A threonine on a loop of the target is the meeting point for several parts of this antibody. Its small side chain offers both a hydroxyl for hydrogen bonding and a methyl for close contact. The target is a bacterial coenzyme Q-binding protein of the COQ10 START domain family, and the binder is an antibody Fv.

Target sequence: MYQLKRTQFIPADLKVCWDFFSNPNNLQKITPEYMRFQVLTTVPEKMYEGLMIGYTVRPVLGIKLNWLTEITHVQDQQFFVDEQRIGPYRIWHHEHHFKTVEGGVEMTDIVTYQLPLGFLGKLAHWLFVRKQLEQIFTHRFASVETLF

Starting antibody: VH: DVQLQESGPSLVKPSQTLSLTCSVTGDSKKINAWSWIRKFPGNRLEYMGYVDNDGLTDYNPSLKSRISITRDTSKNQYYLDLNSVTTEDTATYYCANFELDYWGQGTLVTVSA VL: DIVLTQSPATLSVTPGNSVSLSCRASQSINNLLHWYQQKSHESPRLLIKYASTLESGIPSRFRGRGRGTRFRLSINSVETEDFGMYFCQQAETFLFTFGGGTKLEIK

This is the structural model for those sequences.
Amino acid sequence: MYQLKRTQFIPADLKVCWDFFSNPNNLQKITPEYMRFQVLTTVPEKMYEGLMIGYTVRPVLGIKLNWLTEITHVQDQQFFVDEQRIGPYRIWHHEHHFKTVEGGVEMTDIVTYQLPLGFLGKLAHWLFVRKQLEQIFTHRFASVETLF
Amino acid sequence: DVQLQESGPSLVKPSQTLSLTCSVTGDSKKINAWSWIRKFPGNRLEYMGYVDNDGLTDYNPSLKSRISITRDTSKNQYYLDLNSVTTEDTATYYCANFELDYWGQGTLVTVSA
Amino acid sequence: DIVLTQSPATLSVTPGNSVSLSCRASQSINNLLHWYQQKSHESPRLLIKYASTLESGIPSRFRGRGRGTRFRLSINSVETEDFGMYFCQQAETFLFTFGGGTKLEIK
Repeated sequence: MYQLKRTQFIPADLKVCWDFFSNPNNLQKITPEYMRFQVLTTVPEKMYEGLMIGYTVRPVLGIKLNWLTEITHVQDQQFFVDEQRIGPYRIWHHEHHFKTVEGGVEMTDIVTYQLPLGFLGKLAHWLFVRKQLEQIFTHRFASVETLF
Repeated sequence: DVQLQESGPSLVKPSQTLSLTCSVTGDSKKINAWSWIRKFPGNRLEYMGYVDNDGLTDYNPSLKSRISITRDTSKNQYYLDLNSVTTEDTATYYCANFELDYWGQGTLVTVSA
Repeated sequence: DIVLTQSPATLSVTPGNSVSLSCRASQSINNLLHWYQQKSHESPRLLIKYASTLESGIPSRFRGRGRGTRFRLSINSVETEDFGMYFCQQAETFLFTFGGGTKLEIK
């Protein structure tokens, strides 16, 4: 079981920040282009508890992965949680926290994940998967810096 | 609100290509992938495949050598081409979004000599 | 491919009575099963998504339950507009597949 935690300051009002991140249509704007992120299901402009978002990504060697995400918790302007229902992880739990601080918003991403059992060479795969996740969140950080 | 409508010939000869158009009206920006489904005589439904916003497709393996699903986003139209048809391709053809909650009215296509 | 087996093939019912339709999957599909209604000369209409979530605009007399391989659609107090075909569909694995249908008809 692994955890990734990232915190980013955003110089914007809480509502502006929340409205951007709680709109699933904006996810592609902060996802690296090489991932070929494509939403397949119809998604609303504002998420709600129980919302299912289906999409494809191509993270490694152009291999298409199908992903289904459920939004499990939404507390307006405070946090939301997404969890994998179809995808490459045994466990994927992603918390998005938003806290007003001096001059803007502190956004914290907490990802708790576990790779499937029987994964050969899991040390090498763990290093590769962790590195890829770090690249994704580095891109997310940079994209957010340019959008705000 | 989104509406989908199929159009095309109602009769196709064996060995020819069946070509259908799905026209989308209303708030089409909600739809991110477009599916084709057919219903055979006897009420058997078969998923045929989809095309996404990048033009990438995924097809029913039983149809993979004969099927092409394409799009023209400037016209809000999505197309089905099914090559080398036989009488066993006689069915009502539907277009729908990926999660299959918006369906067209369906168009009956008969394959007959 | 994941095979969905619906039973019974035909169900005759007097309006006002309740019924239950069965869909069984050849392997676990978790809760990724949807139910559709199709009346004569109409397109399929989504009733229940993800085994138990009622689609907007669908009457509350429809209920879905199940997980894994066994799923049921219940109609409490059947109304005359409910007669027609009912299909289950799995969304867990591409290729998406449908059950063979249950015809709900007046007794």

Antibody residues are labeled heavy or light and numbered sequentially along each chain; unlabeled residues are the target's. All structures and effects on binding here are computed, and none has been tested at the bench.

The threonine is T42, which initially hydrogen-bonds with heavy K30, N97 and E99. Nearby, L40 lies against heavy N32, A33, Y50 and F98, while the light chain covers M52, L68 and I86 on the target's strands. Each variant is built on, and compared with, the best design so far: the incumbent.

## Variant 1: heavy 30, 33 and 52

Heavy K30->Q, A33->W and D52->I together are expected to reduce affinity sharply. The model cannot place the antibody reliably, so the new contacts are unknown. Heavy A33 lies directly against L40, where a tryptophan may not fit, but any of the three mutations could be responsible.

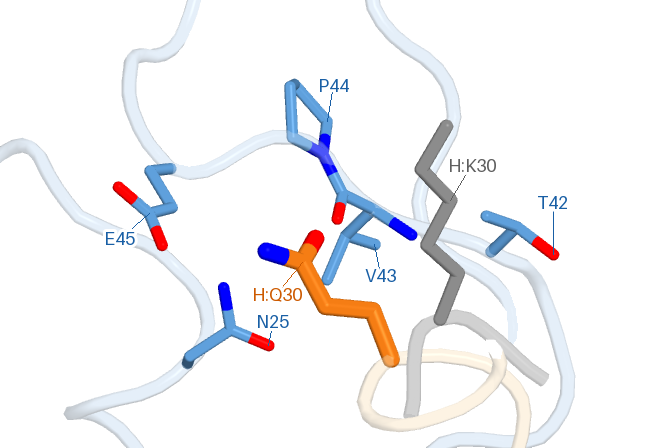
Heavy K30->Q near T42, V43 and P44, overlaid on the earlier pose, with the old side chain gray, the new one orange and target residues blue. Dashes in these pictures mark polar contacts in a single prediction; a bond that most other predictions lack is treated as absent in the text.

## Variant 2: heavy 58, 98 and 99

The calculation strongly disfavors heavy D58->Y, F98->Y and E99->P, and finds no dependable pose. The mutations remove the acid that pairs with K64, add a hydroxyl to the ring beside L40, and replace a hydrogen-bond partner of T42 with rigid proline. Their effects cannot be separated.

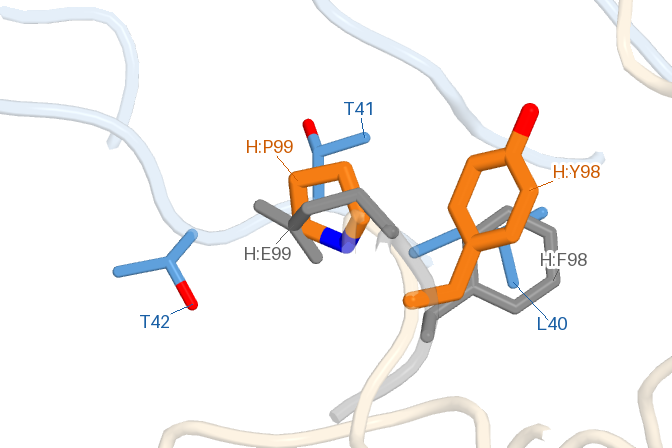
Heavy E99->P and F98->Y beside L40, T41 and T42.

## Variant 3: heavy 30 and 53

With heavy K30->E and N53->I, the antibody is far less likely to bind, by the model. Its placement becomes uncertain. Heavy K30 bonds to T42 through its backbone, which glutamate also has, and heavy N53 only grazes Q38, so the old contacts offer little explanation. An acid near E45 may be unwelcome.

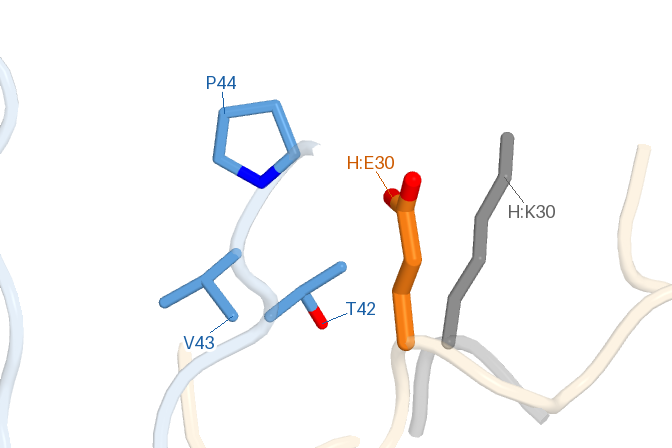
Heavy K30->E near T42, V43 and P44, overlaid on the earlier pose.

## Variant 4: heavy 30 and 99, light 92

Heavy K30->R, heavy E99->D and light E92->R are expected to enhance affinity, and all three carry forward. Heavy R30 reaches along the loop to P44 and E45, giving up the lysine's contacts with T42. The shorter heavy D99 keeps hydrogen bonds to both the side chain and backbone of T42. Light R92, like the glutamate before it, just brushes I86. The credit belongs to the set.

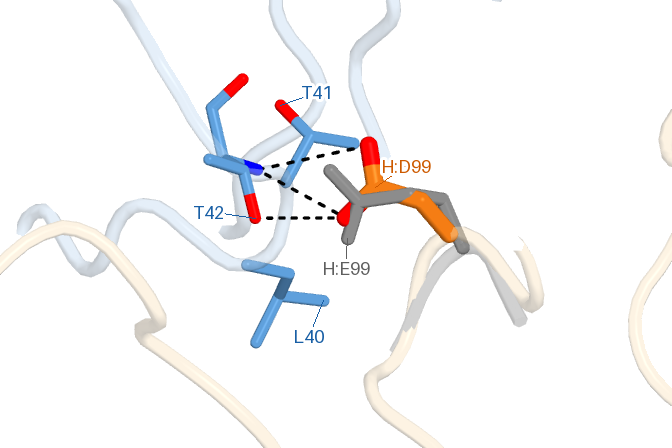
Heavy E99->D beside L40, T41 and T42.

## Variant 5: heavy 32

Heavy N32->D alone is strongly disfavored by the calculation, leaving no trustworthy pose. The asparagine rests against V39 and L40 and hydrogen-bonds to the backbone of T41. Aspartate has nearly the same shape, but its side chain cannot donate a hydrogen bond and brings a charge beside hydrophobic residues. Either difference could explain the result.

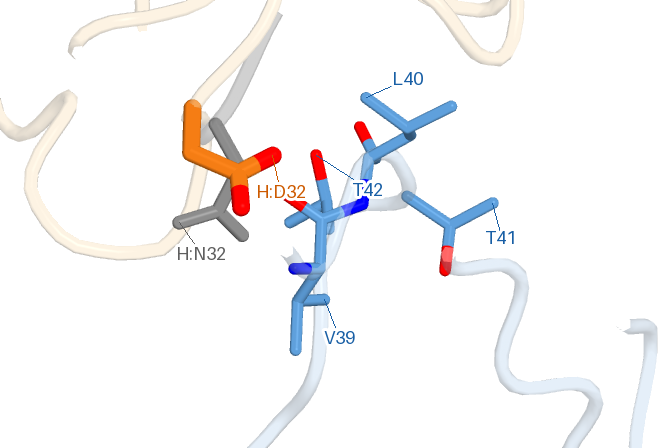
Heavy N32->D near V39, L40 and T41, overlaid on the earlier pose.

## Variant 6: heavy 56

Heavy L56->D makes binding more likely, by the model, and joins the incumbent. The leucine hardly reaches R36 and R58, whereas the aspartate forms a salt bridge with R58. An acid plausibly suits this basic patch better than a hydrocarbon does. Elsewhere, heavy R30 gains a hydrogen bond to the backbone of V43.

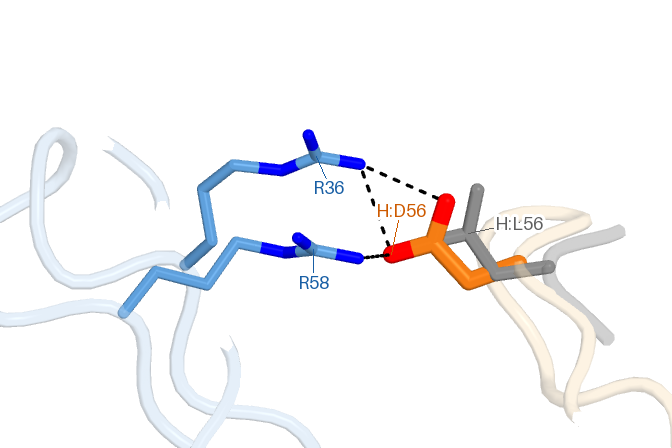
Heavy L56->D beside R36 and R58.

## Variant 7: heavy 54 and 99, light 91

A large drop in affinity is expected from heavy D54->H, heavy D99->H and light A91->Y. Heavy D54, by now only skimming Q38, becomes a histidine that hydrogen-bonds to it and touches R36. Light Y91 trades a faint contact with I86 for one with L68. Heavy H99 still meets T41 but loses the hydrogen bonds to T42, which may outweigh any gain.

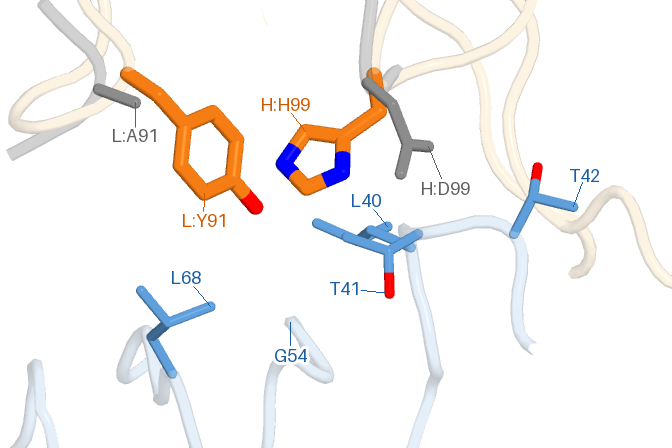
Heavy D99->H and light A91->Y with the target's L40, T41, T42 and L68.

## Variant 8: light 50

The calculation disfavors light Y50->S. The tyrosine ring lies against M52, and serine makes no lasting contact. The pose shifts: heavy N32 loses its original hold on V39, L40 and T41, though it finds a hydrogen bond to the V39 backbone. Heavy D54 pairs with R58 and heavy D101 bonds to T42, evidently without making up the loss. The ring may help position the whole antibody.

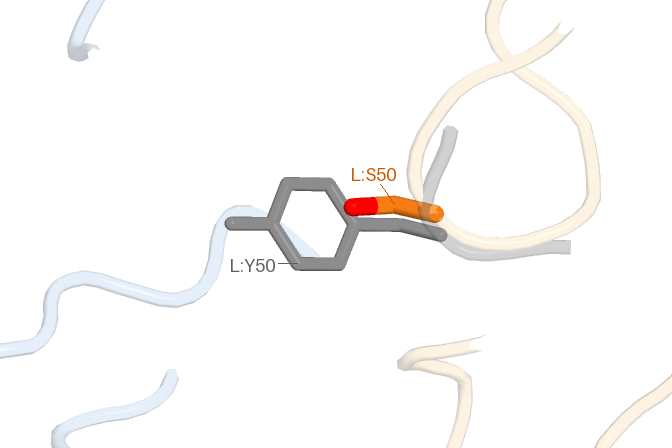
Light Y50->S, with the old binder overlaid on the new pose and no target residue near enough to draw.

## Variant 9: heavy 30, light 94

Heavy R30->K with light F94->S leaves predicted affinity about the same, and the incumbent stays. The lysine gives up the hydrogen bond to V43 and only skirts the loop, while light S94 makes a marginal new contact with N66. Unless the effects cancel, either basic residue serves at heavy 30.

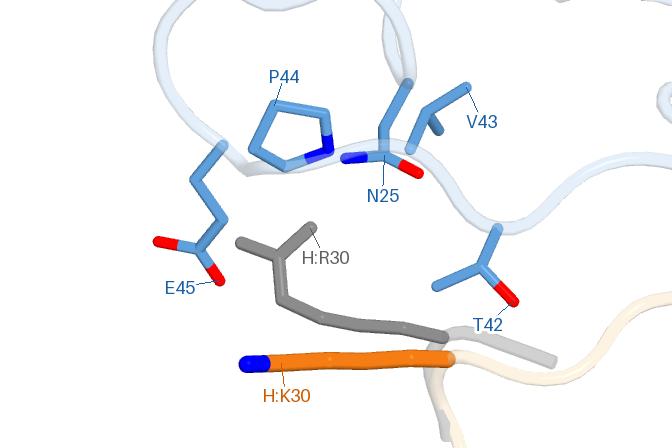
Heavy R30->K beside T42, V43, P44 and E45.

## Variant 10: heavy 97

Heavy N97->I is neither favored nor disfavored by the calculation, and is not kept. Isoleucine cannot reproduce the hydrogen bond to T42, and heavy R30 also loses its bond to V43. Both appear dispensable here, so the partners of T42 need not matter equally.

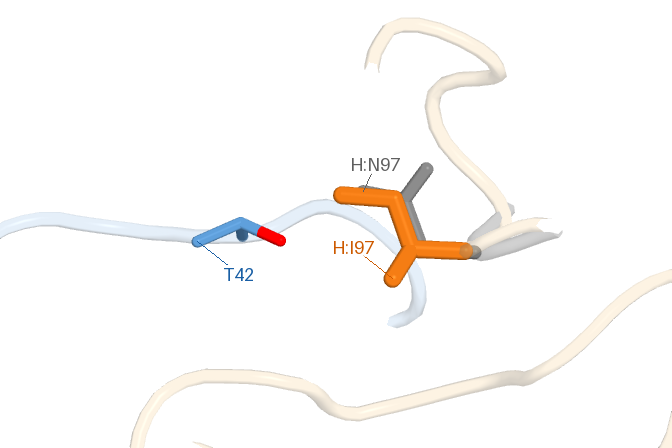
Heavy N97->I beside T42.

## Variant 11: heavy 32 and 56

Heavy N32->F and D56->W make the antibody much less likely to bind, by the model. The phenylalanine touches V39 but loses L40 and the hydrogen bond to T41. The tryptophan lies against R36 and R58 in place of a salt bridge. Both mutations trade a specific polar interaction for bulk, and both may contribute.

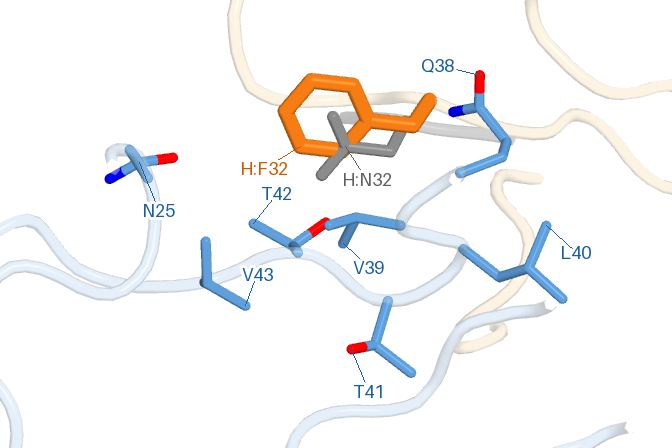
Heavy N32->F beside V39, L40 and T41.

## Variant 12: heavy 54, light 30

The pair heavy D54->G and light N30->D is expected to enhance affinity, and becomes part of the incumbent. Heavy G54 hydrogen-bonds to Q38 through its backbone, perhaps because dropping the side chain allows a closer approach. Light 30 goes from no stable contact to a salt bridge with R85, and light N31 gains a hydrogen bond there too, although light R67 now sits near that like charge. Heavy R30 rests against V43, losing its earlier hydrogen bond. Neither mutation is tested alone.

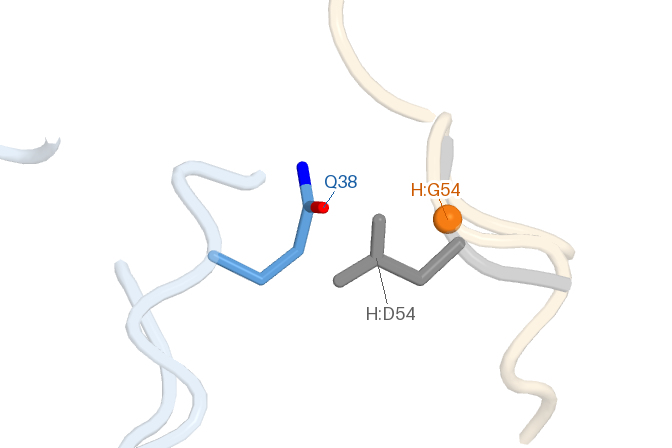
Heavy D54->G beside Q38.

## Variant 13: heavy 31 and 99, light 92

Heavy I31->G, heavy D99->N and light R92->N are disfavored by the calculation. Heavy N99 keeps the bond to the T42 backbone but loses the one to its hydroxyl, which a charged acceptor may hold better. Light R92, now settled against I86, gives way to a looser asparagine, and heavy 31 remains peripheral. Heavy A33 gains a backbone hydrogen bond with L40, while heavy R30 slips off V43.

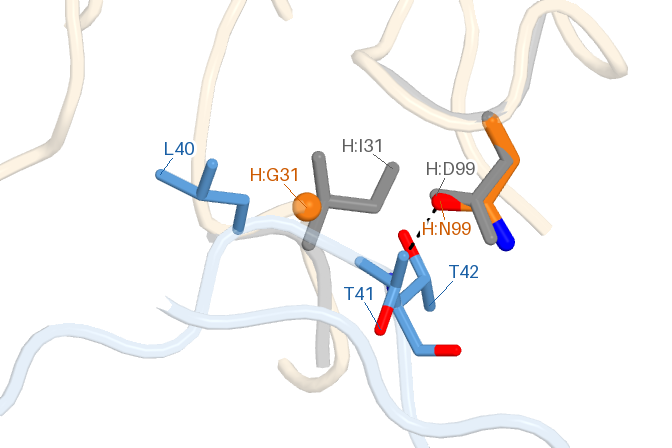
Heavy D99->N and I31->G near L40, T41 and T42.

## Variant 14: heavy 99

On its own, heavy D99->R is expected to reduce affinity greatly. No convincing pose remains. A compact hydrogen-bond acceptor has become a long, positive donor, which probably cannot engage T42 in the same way. That reading fits the proline, histidine and asparagine variants too, though those carry other mutations.

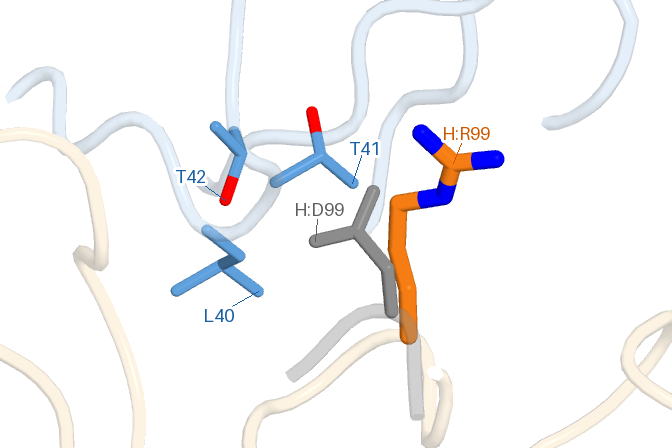
Heavy D99->R beside L40, T41 and T42.

## Variant 15: heavy 52 and 98

By the model, heavy D52->F with F98->Q is far less likely to bind, and its position on the target is unresolved. In the incumbent, heavy D52 fits against Q38 and L40, and heavy F98 covers L40 and T41. Crowding L40 at one position while removing its aromatic cover at another is a plausible cause.

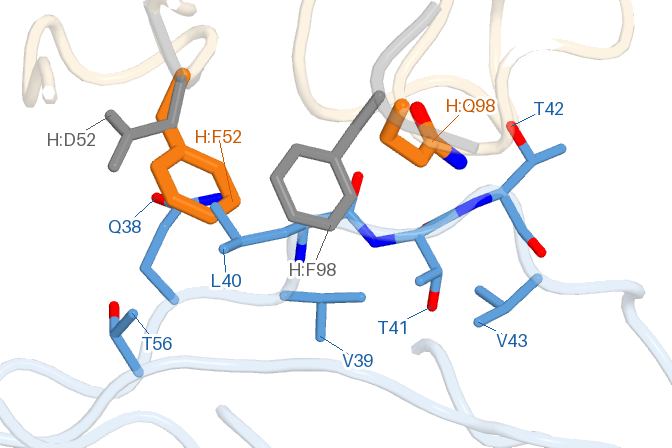
Heavy D52->F and F98->Q near Q38, L40 and T41, overlaid on the earlier pose.

## Variant 16: heavy 30 and 56, light 30

Lower affinity is expected from heavy R30->I, heavy D56->W and light D30->Y. Heavy I30 contacts T42 instead of V43 and P44. Heavy W56 touches R36 but forfeits the salt bridges that the aspartate now makes with R58 and K64, although heavy D58 picks up K64. Light Y30 leaves R85, and light N31 loses its bond there. The missing charge pairs probably matter.

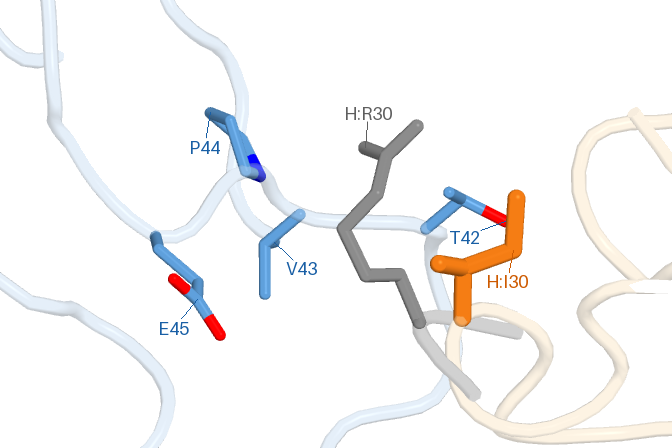
Heavy R30->I beside T42, V43, P44 and E45.

## Variant 17: heavy 52 and 54, light 32

The calculation strongly disfavors heavy D52->E, heavy G54->A and light L32->V. Heavy E52 leaves Q38 and pairs with K64, but heavy D56 loses that same partner. Heavy A54 lacks the backbone bond to Q38, and the shorter light V32 scarcely reaches L68 and I86. Heavy A33 and R30 also lose contact with L40 and V43, respectively. These modest changes seem to loosen the fit in several places at once.

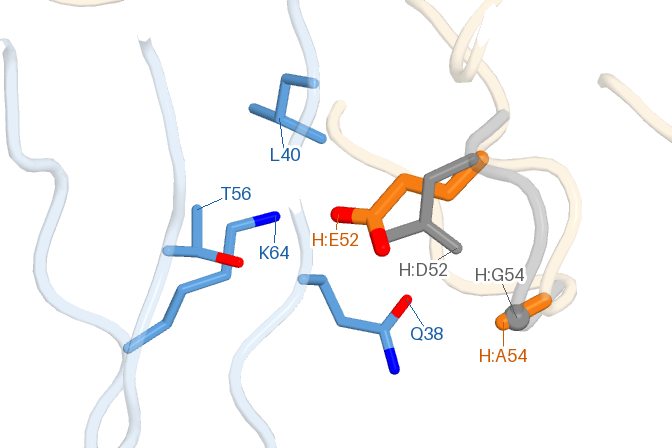
Heavy D52->E and G54->A near Q38, L40 and K64.

## What this target wants

The best design is variant 12, carrying heavy K30->R, D54->G, L56->D and E99->D with light N30->D and E92->R. Its interface is modeled with confidence, and its predicted affinity is far higher than the starting antibody's.

Final antibody: VH: DVQLQESGPSLVKPSQTLSLTCSVTGDSKRINAWSWIRKFPGNRLEYMGYVDNGGDTDYNPSLKSRISITRDTSKNQYYLDLNSVTTEDTATYYCANFDLDYWGQGTLVTVSA VL: DIVLTQSPATLSVTPGNSVSLSCRASQSIDNLLHWYQQKSHESPRLLIKYASTLESGIPSRFRGRGRGTRFRLSINSVETEDFGMYFCQQARTFLFTFGGGTKLEIK

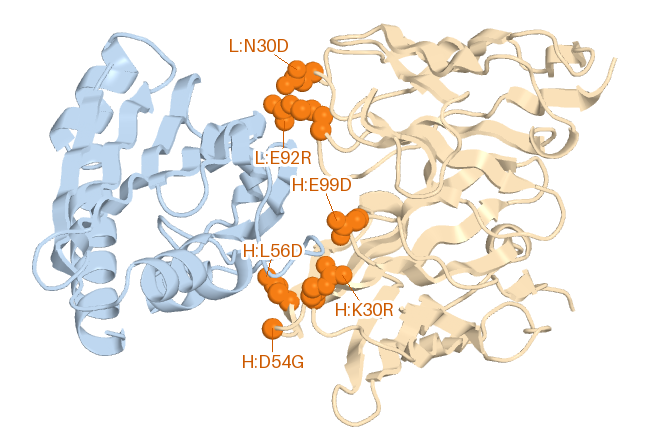
The final complex, with the target pale blue, the binder pale orange and side chains that differ from the start as orange spheres.

The predictions favor a precise polar fit to the loop from V39 to T42: an acid at heavy 99 for T42, and asparagine at heavy 32 for the T41 backbone. Heavy 97 is more forgiving. They also favor light Y50 against M52 and an aspartate at heavy 56 facing R58 and K64.

Other preferences rest on combined mutations and are less certain. These are an acid at light 30 for R85, glycine at heavy 54 beside Q38, a basic residue at heavy 30, and leucine at light 32 over L68 and I86. Around L40, the calculation favors keeping heavy A33, D52 and F98.

The changes to avoid, by the model, are an acid at heavy 32, a positive charge at heavy 99, and loss of the ring at light 50. Added bulk around L40, and aromatic rings in place of the salt-bridging acids, also appear only in disfavored variants.